Mutating a minibinder against a CENP-V/GFA domain protein

The binder covers a patch of aromatic and aliphatic side chains on the target's strands, bordered by loops rich in charged residues. The target is a CENP-V/GFA domain-containing protein from Rhodobacterales, possibly a single domain of it, and the binder has 79 residues. All structures and effects on binding here are computed, not measured.

Target sequence: MIEGHCDCGGVAVRLAKAPNRINACPCGYCRQIGAQWSYFKPANVTVTGQTHGYTRAAHRIDFRRCATCGTLICWQPRGGDMSVMGVHMLLFPEKLRAGIPLTGDPLWDGAK

Starting binder: GKYARELEKLLKKVEKADSEKEVERVADEAMAVLKEMKKEVPDDDVHFLGEMAGALMGDDIDAEVARDIIEGVLEFLDQ

Computed backbone of the complex, before any changes:
């Protein structure tokens, strides 16, 4: 069982399996919030607790934060059309993450 | 435009894919298209392409995920 939570404990995230890769997106927004993403089918991710959304990316991506402490949780597609979501991997214990490669977003290949 | 045509071709390839290797190849080709698109989209939209590229690299990539990502980008282009 793989479980992480926000700072206050009000939101928990469970993963059906450990990811093989973590992406540190270098875009301005993701840098400001410290986002480190792994990507999953939504069926493999369970989020419990109250979250607030912030919609970006041409209104196609809904970023979720804990409603109490503001910790970044995940992103999900608006409209539910896509079978993929992102999970903020810093919610999880360091032991879990230590063995997982952290890579930059290939779309930003040196255009920092 | 030219990006939509390339992505539609890749969509057809993923619909016919019958191996993980073929899906991974389609995902790599799709990512290359997104990388070129980045050069021509407004800054506000670059983040969307970045997240789609990240998802194409994801551990759960399969025909369903790749198809949904490509379709999502095609819908974005249709705006």
């Amino acid at each position: 069982m793989i479980e992480g939570h926000c700072d206050c404990g009000g939101v928990a995230v469970r993963l059906a399996k450990a990811p093989n890769r973590i992406n540190a997106c270098p875009c301005g927004y993701c840098r400001q919030i410290g986002a480190q993403w792994s990507y999953f089918k939504p069926a493999n991710v369970t989020v419990t607790g109250q979250t607030h959304g912030y919609t970006r990316a041409a209104h196609r991506i809904d970023f979720r934060r804990c409603a109490t402490c503001g910790t970044l949780i995940c992103w999900q597609p608006r409209g539910g059309d896509m079978s993929v979501m992102g999970v903020h991997m810093l919610l999880f214990p360091e032991k879990l993450r230590a063995g997982i490669p952290l890579t930059g977003d290939p779309l930003w290949d040196g255009a920092k | 435009g030219k990006y939509a045509r390339e992505l539609e071709k890749l969509l057809k390839k993923v619909e016919k894919a019958d191996s993980e290797k073929e899906v991974e190849r389609v995902a790599d080709e799709a990512m290359a298209v997104l990388k070129e698109m980045k050069k021509e989209v407004p800054d506000d939209d670059v983040h969307f392409l970045g997240e789609m590229a990240g998802a194409l690299m994801g551990d759960d990539i399969d025909a369903e995920v790749a198809r949904d990502i490509i379709e999502g980008v095609l819908e974005f282009l249709d705006q």

Each step tests one binder mutation against the working design, meaning the best so far.

Step 1. Q: Is the p.Val65Ile variant predicted to bind the target more strongly? A: No, it appears comparable. In helix 4, either side chain rests against target Lys41, so the extra carbon finds no new partner. Binder Asp59 also loses a hydrogen bond to the backbone of target Arg21. Val65 stays.

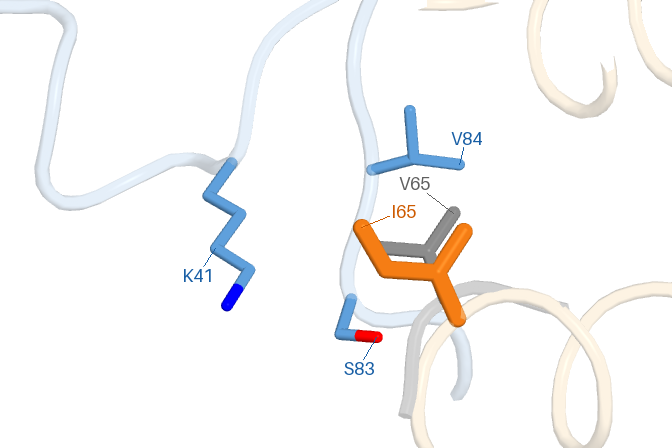
The p.Val65Ile site with target Lys41, Ser83 and Val84, showing the old side chain in gray, the new in orange and the target's residues in blue. Throughout, dashed lines are the polar contacts of just the one model drawn; some don't hold up in repeat predictions, and the text doesn't count them.

Step 2. Q: Would p.Gln79Ala help or hurt the predicted interaction? A: Neither, really. The binder's last residue only grazes target Arg60, as glutamine or alanine, so shortening it probably sacrifices little. Gln79 stays.

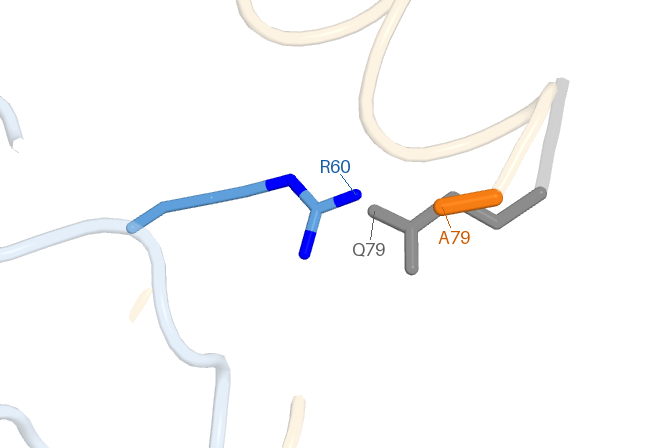
The p.Gln79Ala site beside target Arg60.

Step 3. Q: True or false: p.Glu51Arg would outperform the working design in predicted binding. A: False, the two would tie. Glu51, in helix 3, hydrogen bonds to target Trp37, Tyr39 and Trp75 and lies against Ile61 and Trp75. Arginine gives up those bonds but extends the packing to target Cys25 and Phe63, which may compensate. Glu51 stays.

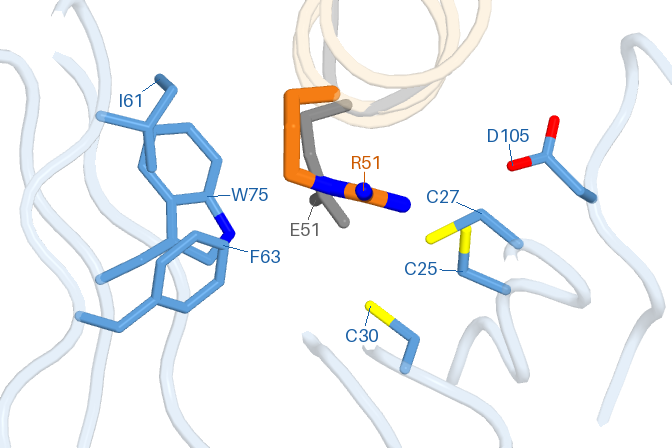
The p.Glu51Arg site with target Cys25, Ile61, Phe63 and Trp75.

Step 4. Q: Claim: p.Met52Ile is a better binder in the model than the working design. Agree or disagree? A: Disagree; it is predicted to bind worse. Met52, in helix 3, nestles against target Trp75 and Met82, while the isoleucine variant cannot be placed reliably on the target. A shorter, branched side chain may fit less well than flexible methionine. Met52 stays.

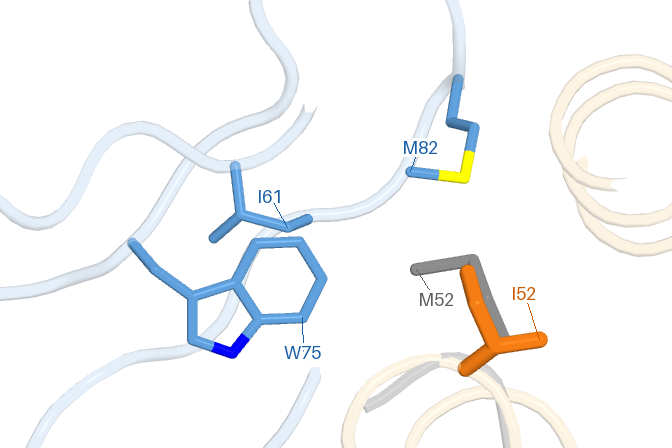
The p.Met52Ile site with target Ile61, Trp75 and Met82.

Step 5. Q: True or false: compared with the working design, p.Gly54Met changes predicted binding very little. A: False; it deteriorates. Gly54, in helix 3, just brushes target Asn23, Tyr39 and Asp105. With methionine, no dependable bound arrangement emerges, perhaps because the helix lies too close for a long side chain. Gly54 stays.

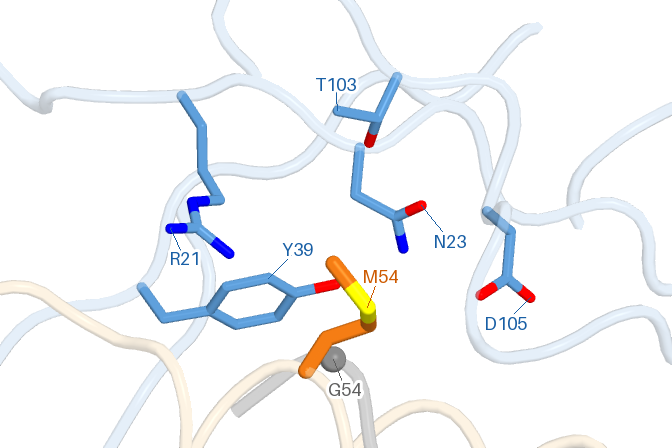
The p.Gly54Met site with target Asn23, Tyr39 and Asp105.

Step 6. Q: May I ask whether p.Leu49Glu is bad news for predicted binding? A: Yes, it's bad news. Leu49, in helix 3, has no lasting contact with the target, yet glutamate leaves the complex uncertain. The contacts don't explain this, though leucine may support the binder's own fold. Leu49 stays.

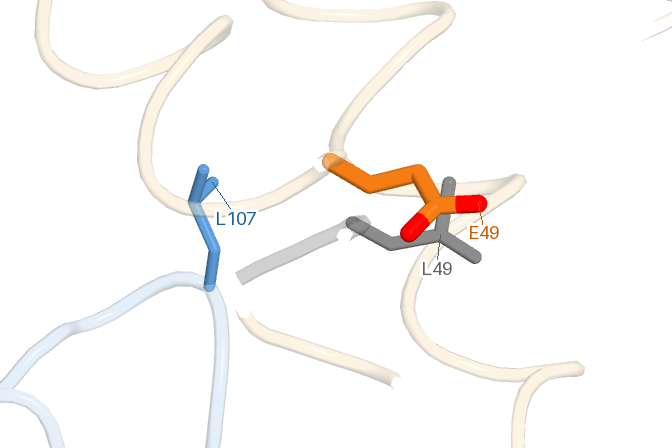
The p.Leu49Glu site with target Leu107.

Step 7. Q: Is the p.Phe48Trp variant predicted to bind more strongly? A: No, it appears comparable. Phe48, in helix 3, covers target Ala57, Arg60 and Ile61, and tryptophan keeps the last two. Either ring seems able to fill this role. Phe48 stays.

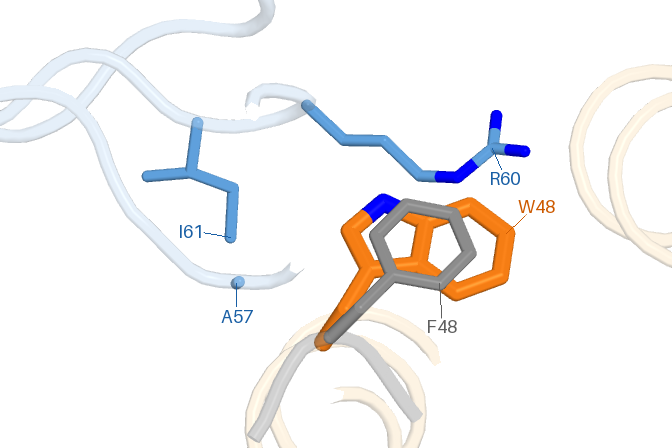
The p.Phe48Trp site with target Ala57, Arg60 and Ile61.

Step 8. Q: Would p.His47Asp help or hurt the predicted interaction? A: Help, and greatly. His47, in helix 3, sits against target Cys27, Tyr29, Ala57 and Phe63. Aspartate keeps Cys27 and Ala57 and forms a salt bridge with target Arg56. That charge pair probably outweighs the lost aromatic contacts, and binder Lys35 leaving target Leu107. The working design now carries Asp47.

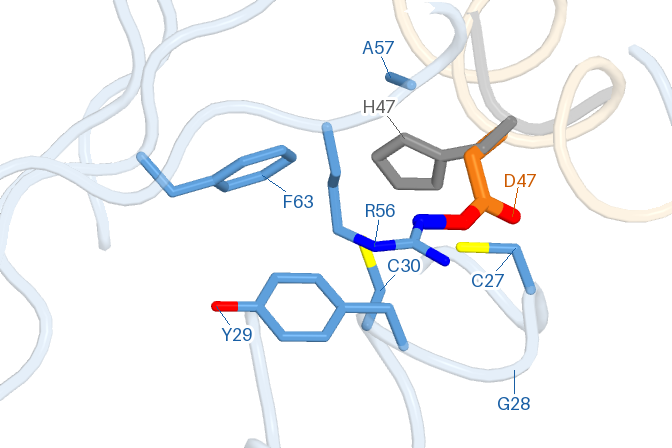
The p.His47Asp site with target Cys27, Tyr29, Arg56, Ala57 and Phe63.

Step 9. Q: True or false: p.Ala55Trp would outperform the working design in predicted binding. A: False, it would underperform badly. Ala55, in helix 3, tucks its methyl group against target Tyr39 and Val84. Tryptophan yields no trustworthy complex, probably because its ring is too bulky for the space. Ala55 stays.

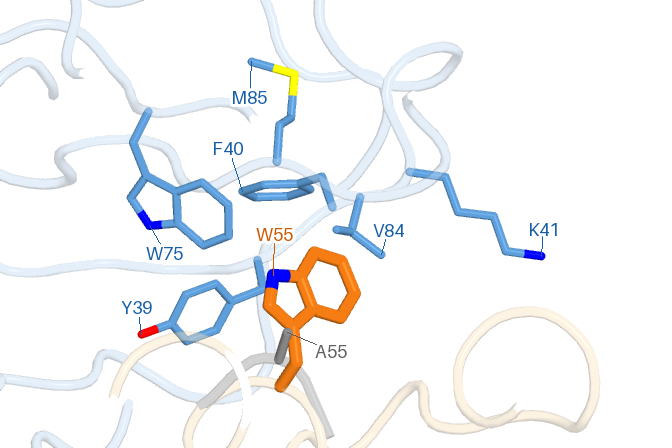
The p.Ala55Trp site with target Tyr39, Trp75 and Val84.

Step 10. Q: Claim: p.Met52Phe is a better binder in the model than the working design. Agree or disagree? A: Disagree; it is predicted to bind far worse. Phenylalanine keeps methionine's contact with target Met82 but loses Trp75. Binder Glu51 also loses its hydrogen bonds to target Trp37 and Tyr39, and binder Asp47 leaves target Ala57. New peripheral contacts with target Leu107 and Arg60 do not make up for this. Together with isoleucine, this suggests that shape matters here as well as hydrophobicity. Met52 stays.

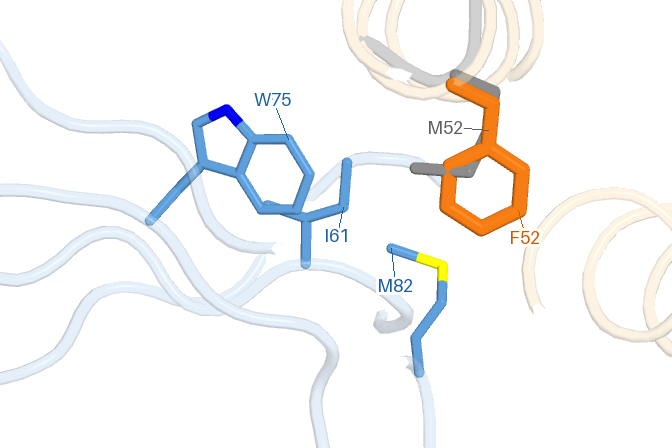
The p.Met52Phe site with target Ile61, Trp75 and Met82.

Step 11. Q: True or false: compared with the working design, p.Asp59Tyr changes predicted binding very little. A: False; it deteriorates. Asp59, in the loop after helix 3, touches target Asn20 and hydrogen bonds to its backbone. Tyrosine keeps the contact without the bond, a likely cost. Elsewhere, packing on target Val84 and Ser83 is lost, while a contact with Leu107 returns. Asp59 stays.

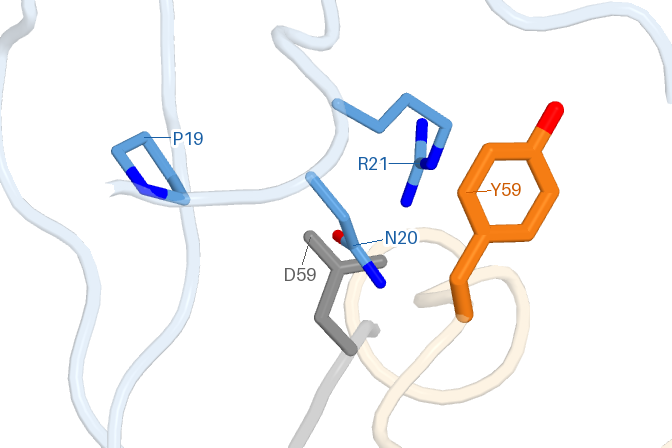
The p.Asp59Tyr site with target Pro19, Asn20 and Arg21.

Step 12. Q: If you don't mind my asking, is p.Ala55Met bad news for predicted binding? A: Yes, very bad news. Methionine, like tryptophan, leaves the binder without a convincing placement. Since even a flexible side chain fares poorly, the gap at target Tyr39 and Val84 probably admits only a small one. Ala55 stays.

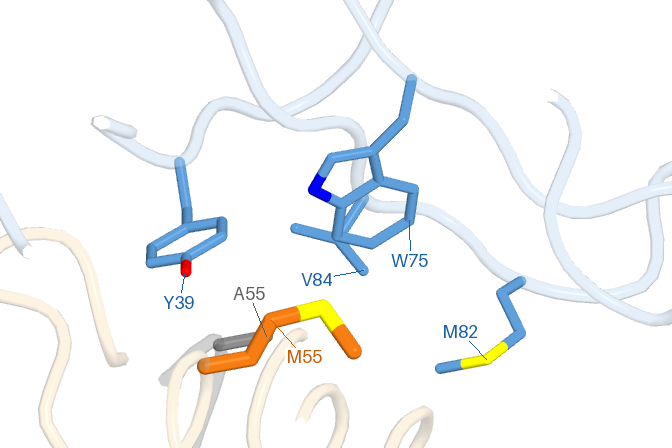
The p.Ala55Met site with target Tyr39, Trp75, Met82 and Val84.

Step 13. Q: Is the p.Leu34Val variant predicted to bind more strongly? A: No, it appears to bind more weakly. Leu34, in helix 2, skims target Leu107, and valine makes no consistent contact. Binder Met31 and Met57 also lose target Pro106, and binder Lys38 loses target Trp108. Leucine may therefore hold its neighbors in position against this loop. Leu34 stays.

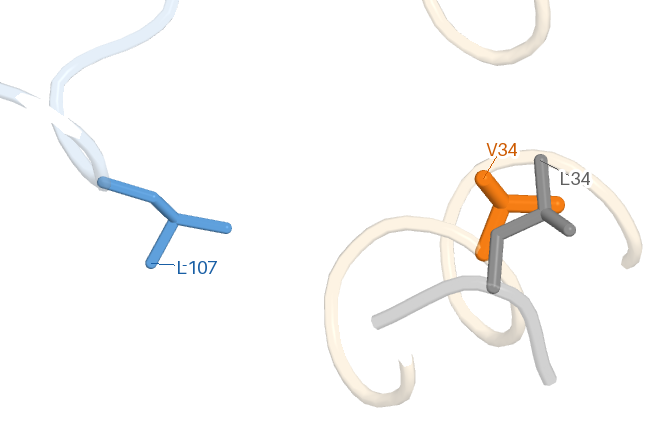
The p.Leu34Val site with target Leu107.

Step 14. Q: Would p.Glu51Gln help or hurt the predicted interaction? A: Help. Glutamine keeps the hydrogen bonds to target Tyr39 and Trp75 and the packing on Ile61 and Trp75. It loses the bond to Trp37 but now packs against that ring and Tyr39, while binder Glu75 loses a backbone hydrogen bond to target Arg60. A neutral amide may be easier to bury among these rings than either charged residue, glutamate or arginine. The working design adds Gln51.

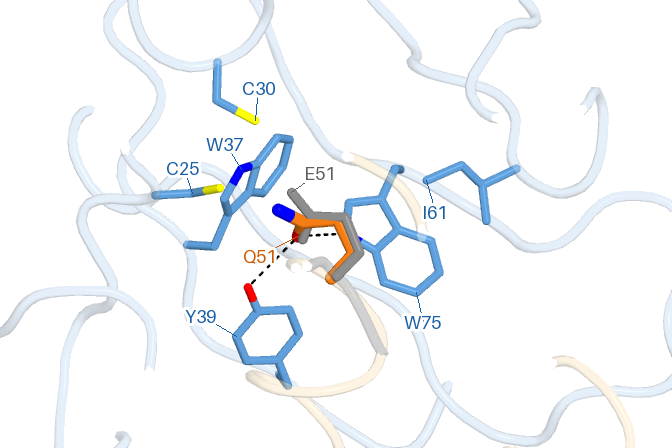
The p.Glu51Gln site with target Trp37, Tyr39, Ile61 and Trp75.

Step 15. Q: True or false: p.Asp47Phe would outperform the working design in predicted binding. A: False, it would underperform. Phenylalanine keeps target Cys27 and adds Cys30, Ala57, Ile61 and Phe63, but gives up the salt bridge to Arg56. Among shifts elsewhere, binder Met57 loses its backbone hydrogen bond to target Arg21. As the comparison with histidine also suggests, the charge pair seems worth more than a ring's broader packing. Asp47 stays.

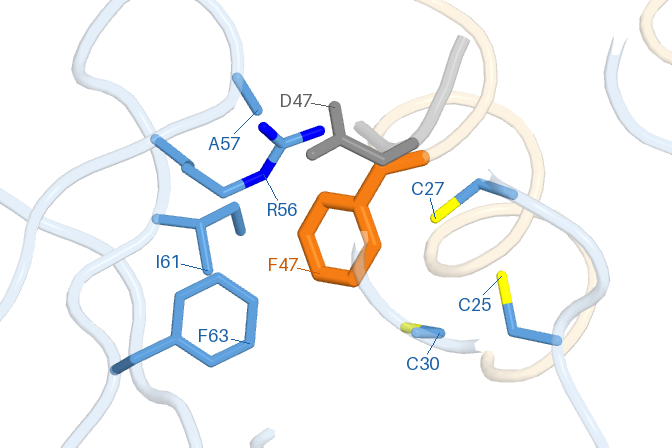
The p.Asp47Phe site with target Cys27, Cys30, Arg56, Ala57, Ile61 and Phe63.

Step 16. Q: Claim: p.Ala53Lys is a better binder in the model than the working design. Agree or disagree? A: Disagree; it is predicted to bind far worse. Ala53, in helix 3, rests on target Leu107, and lysine trades this for a salt bridge with target Asp105. Binder Met31 and Met57 lose target Pro106, and binder Gln51 stops packing on target Tyr39. The long side chain probably disrupts a close fit that one salt bridge cannot replace. Ala53 stays.

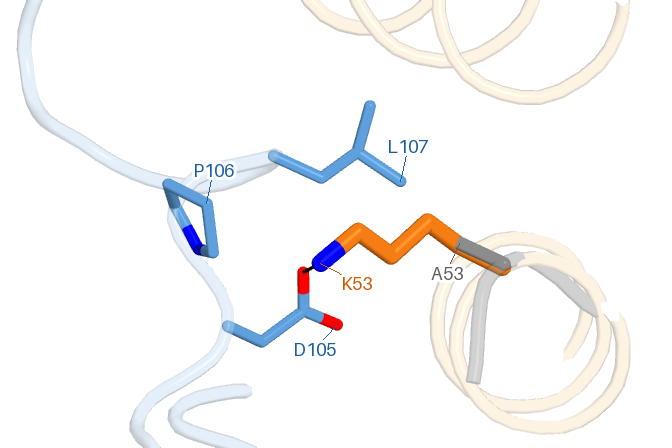
The p.Ala53Lys site with target Asp105, Pro106 and Leu107.

Step 17. Q: True or false: compared with the working design, p.Asp60Glu changes predicted binding very little. A: False; it improves. In the working design, loop residue Asp60 makes only a salt bridge with target Lys17. Glutamate keeps it, packs against target Lys17, Phe40 and Lys41, and hydrogen bonds to Asn44 and the Lys41 backbone, as aspartate does in the starting design. The extra methylene probably makes these partners easier to reach together. The working design adds Glu60.

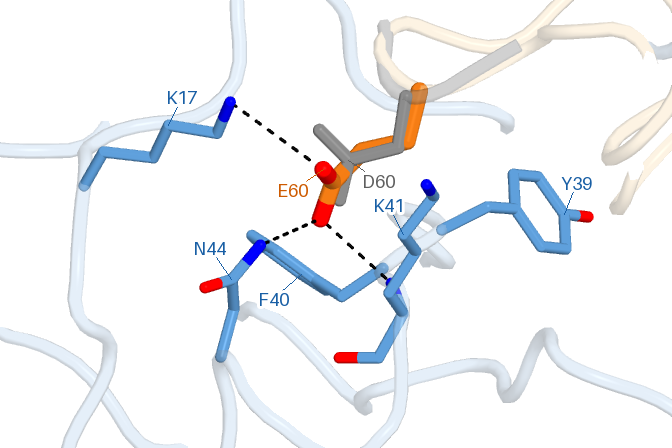
The p.Asp60Glu site with target Lys17, Phe40, Lys41 and Asn44.

The best design overall is p.His47Asp/p.Glu51Gln/p.Asp60Glu. It is predicted to bind far better than the starting binder, and its interface is modelled with confidence.

Final binder: GKYARELEKLLKKVEKADSEKEVERVADEAMAVLKEMKKEVPDDDVDFLGQMAGALMGDEIDAEVARDIIEGVLEFLDQ

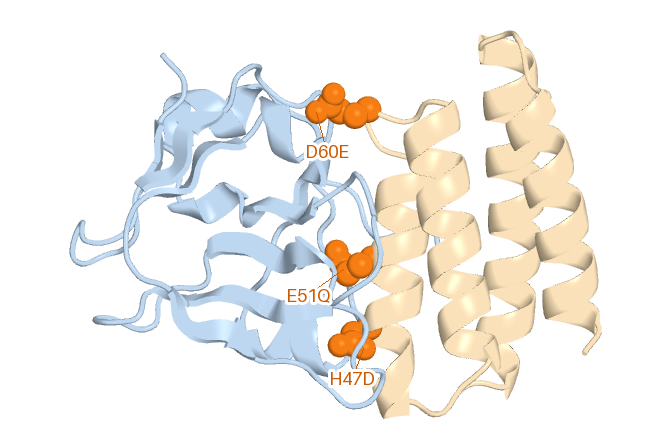
The final complex, with the target in pale blue, the binder in pale orange and the side chains that differ from the start as orange spheres.

Against this target, the predictions favor an interface carried by binder helix 3 and the loop after it. Position 47 prefers aspartate, paired with target Arg56, to a ring. Position 51 prefers a neutral amide among target Trp37, Tyr39 and Trp75, and position 52 prefers flexible methionine against target Trp75 and Met82. Position 48 accepts either aromatic tried. In the loop, Asp59 suits the backbone of target Asn20, and the longer Glu60 suits target Lys17, Lys41 and Asn44.

The predictions also favor keeping binder Ala53, Gly54 and Ala55 small, and retaining Leu34 and Leu49 despite their scant contact with the target. They weigh against branched or aromatic replacements at 52, and against adding bulk or a salt bridge at the expense of the close fit along helix 3.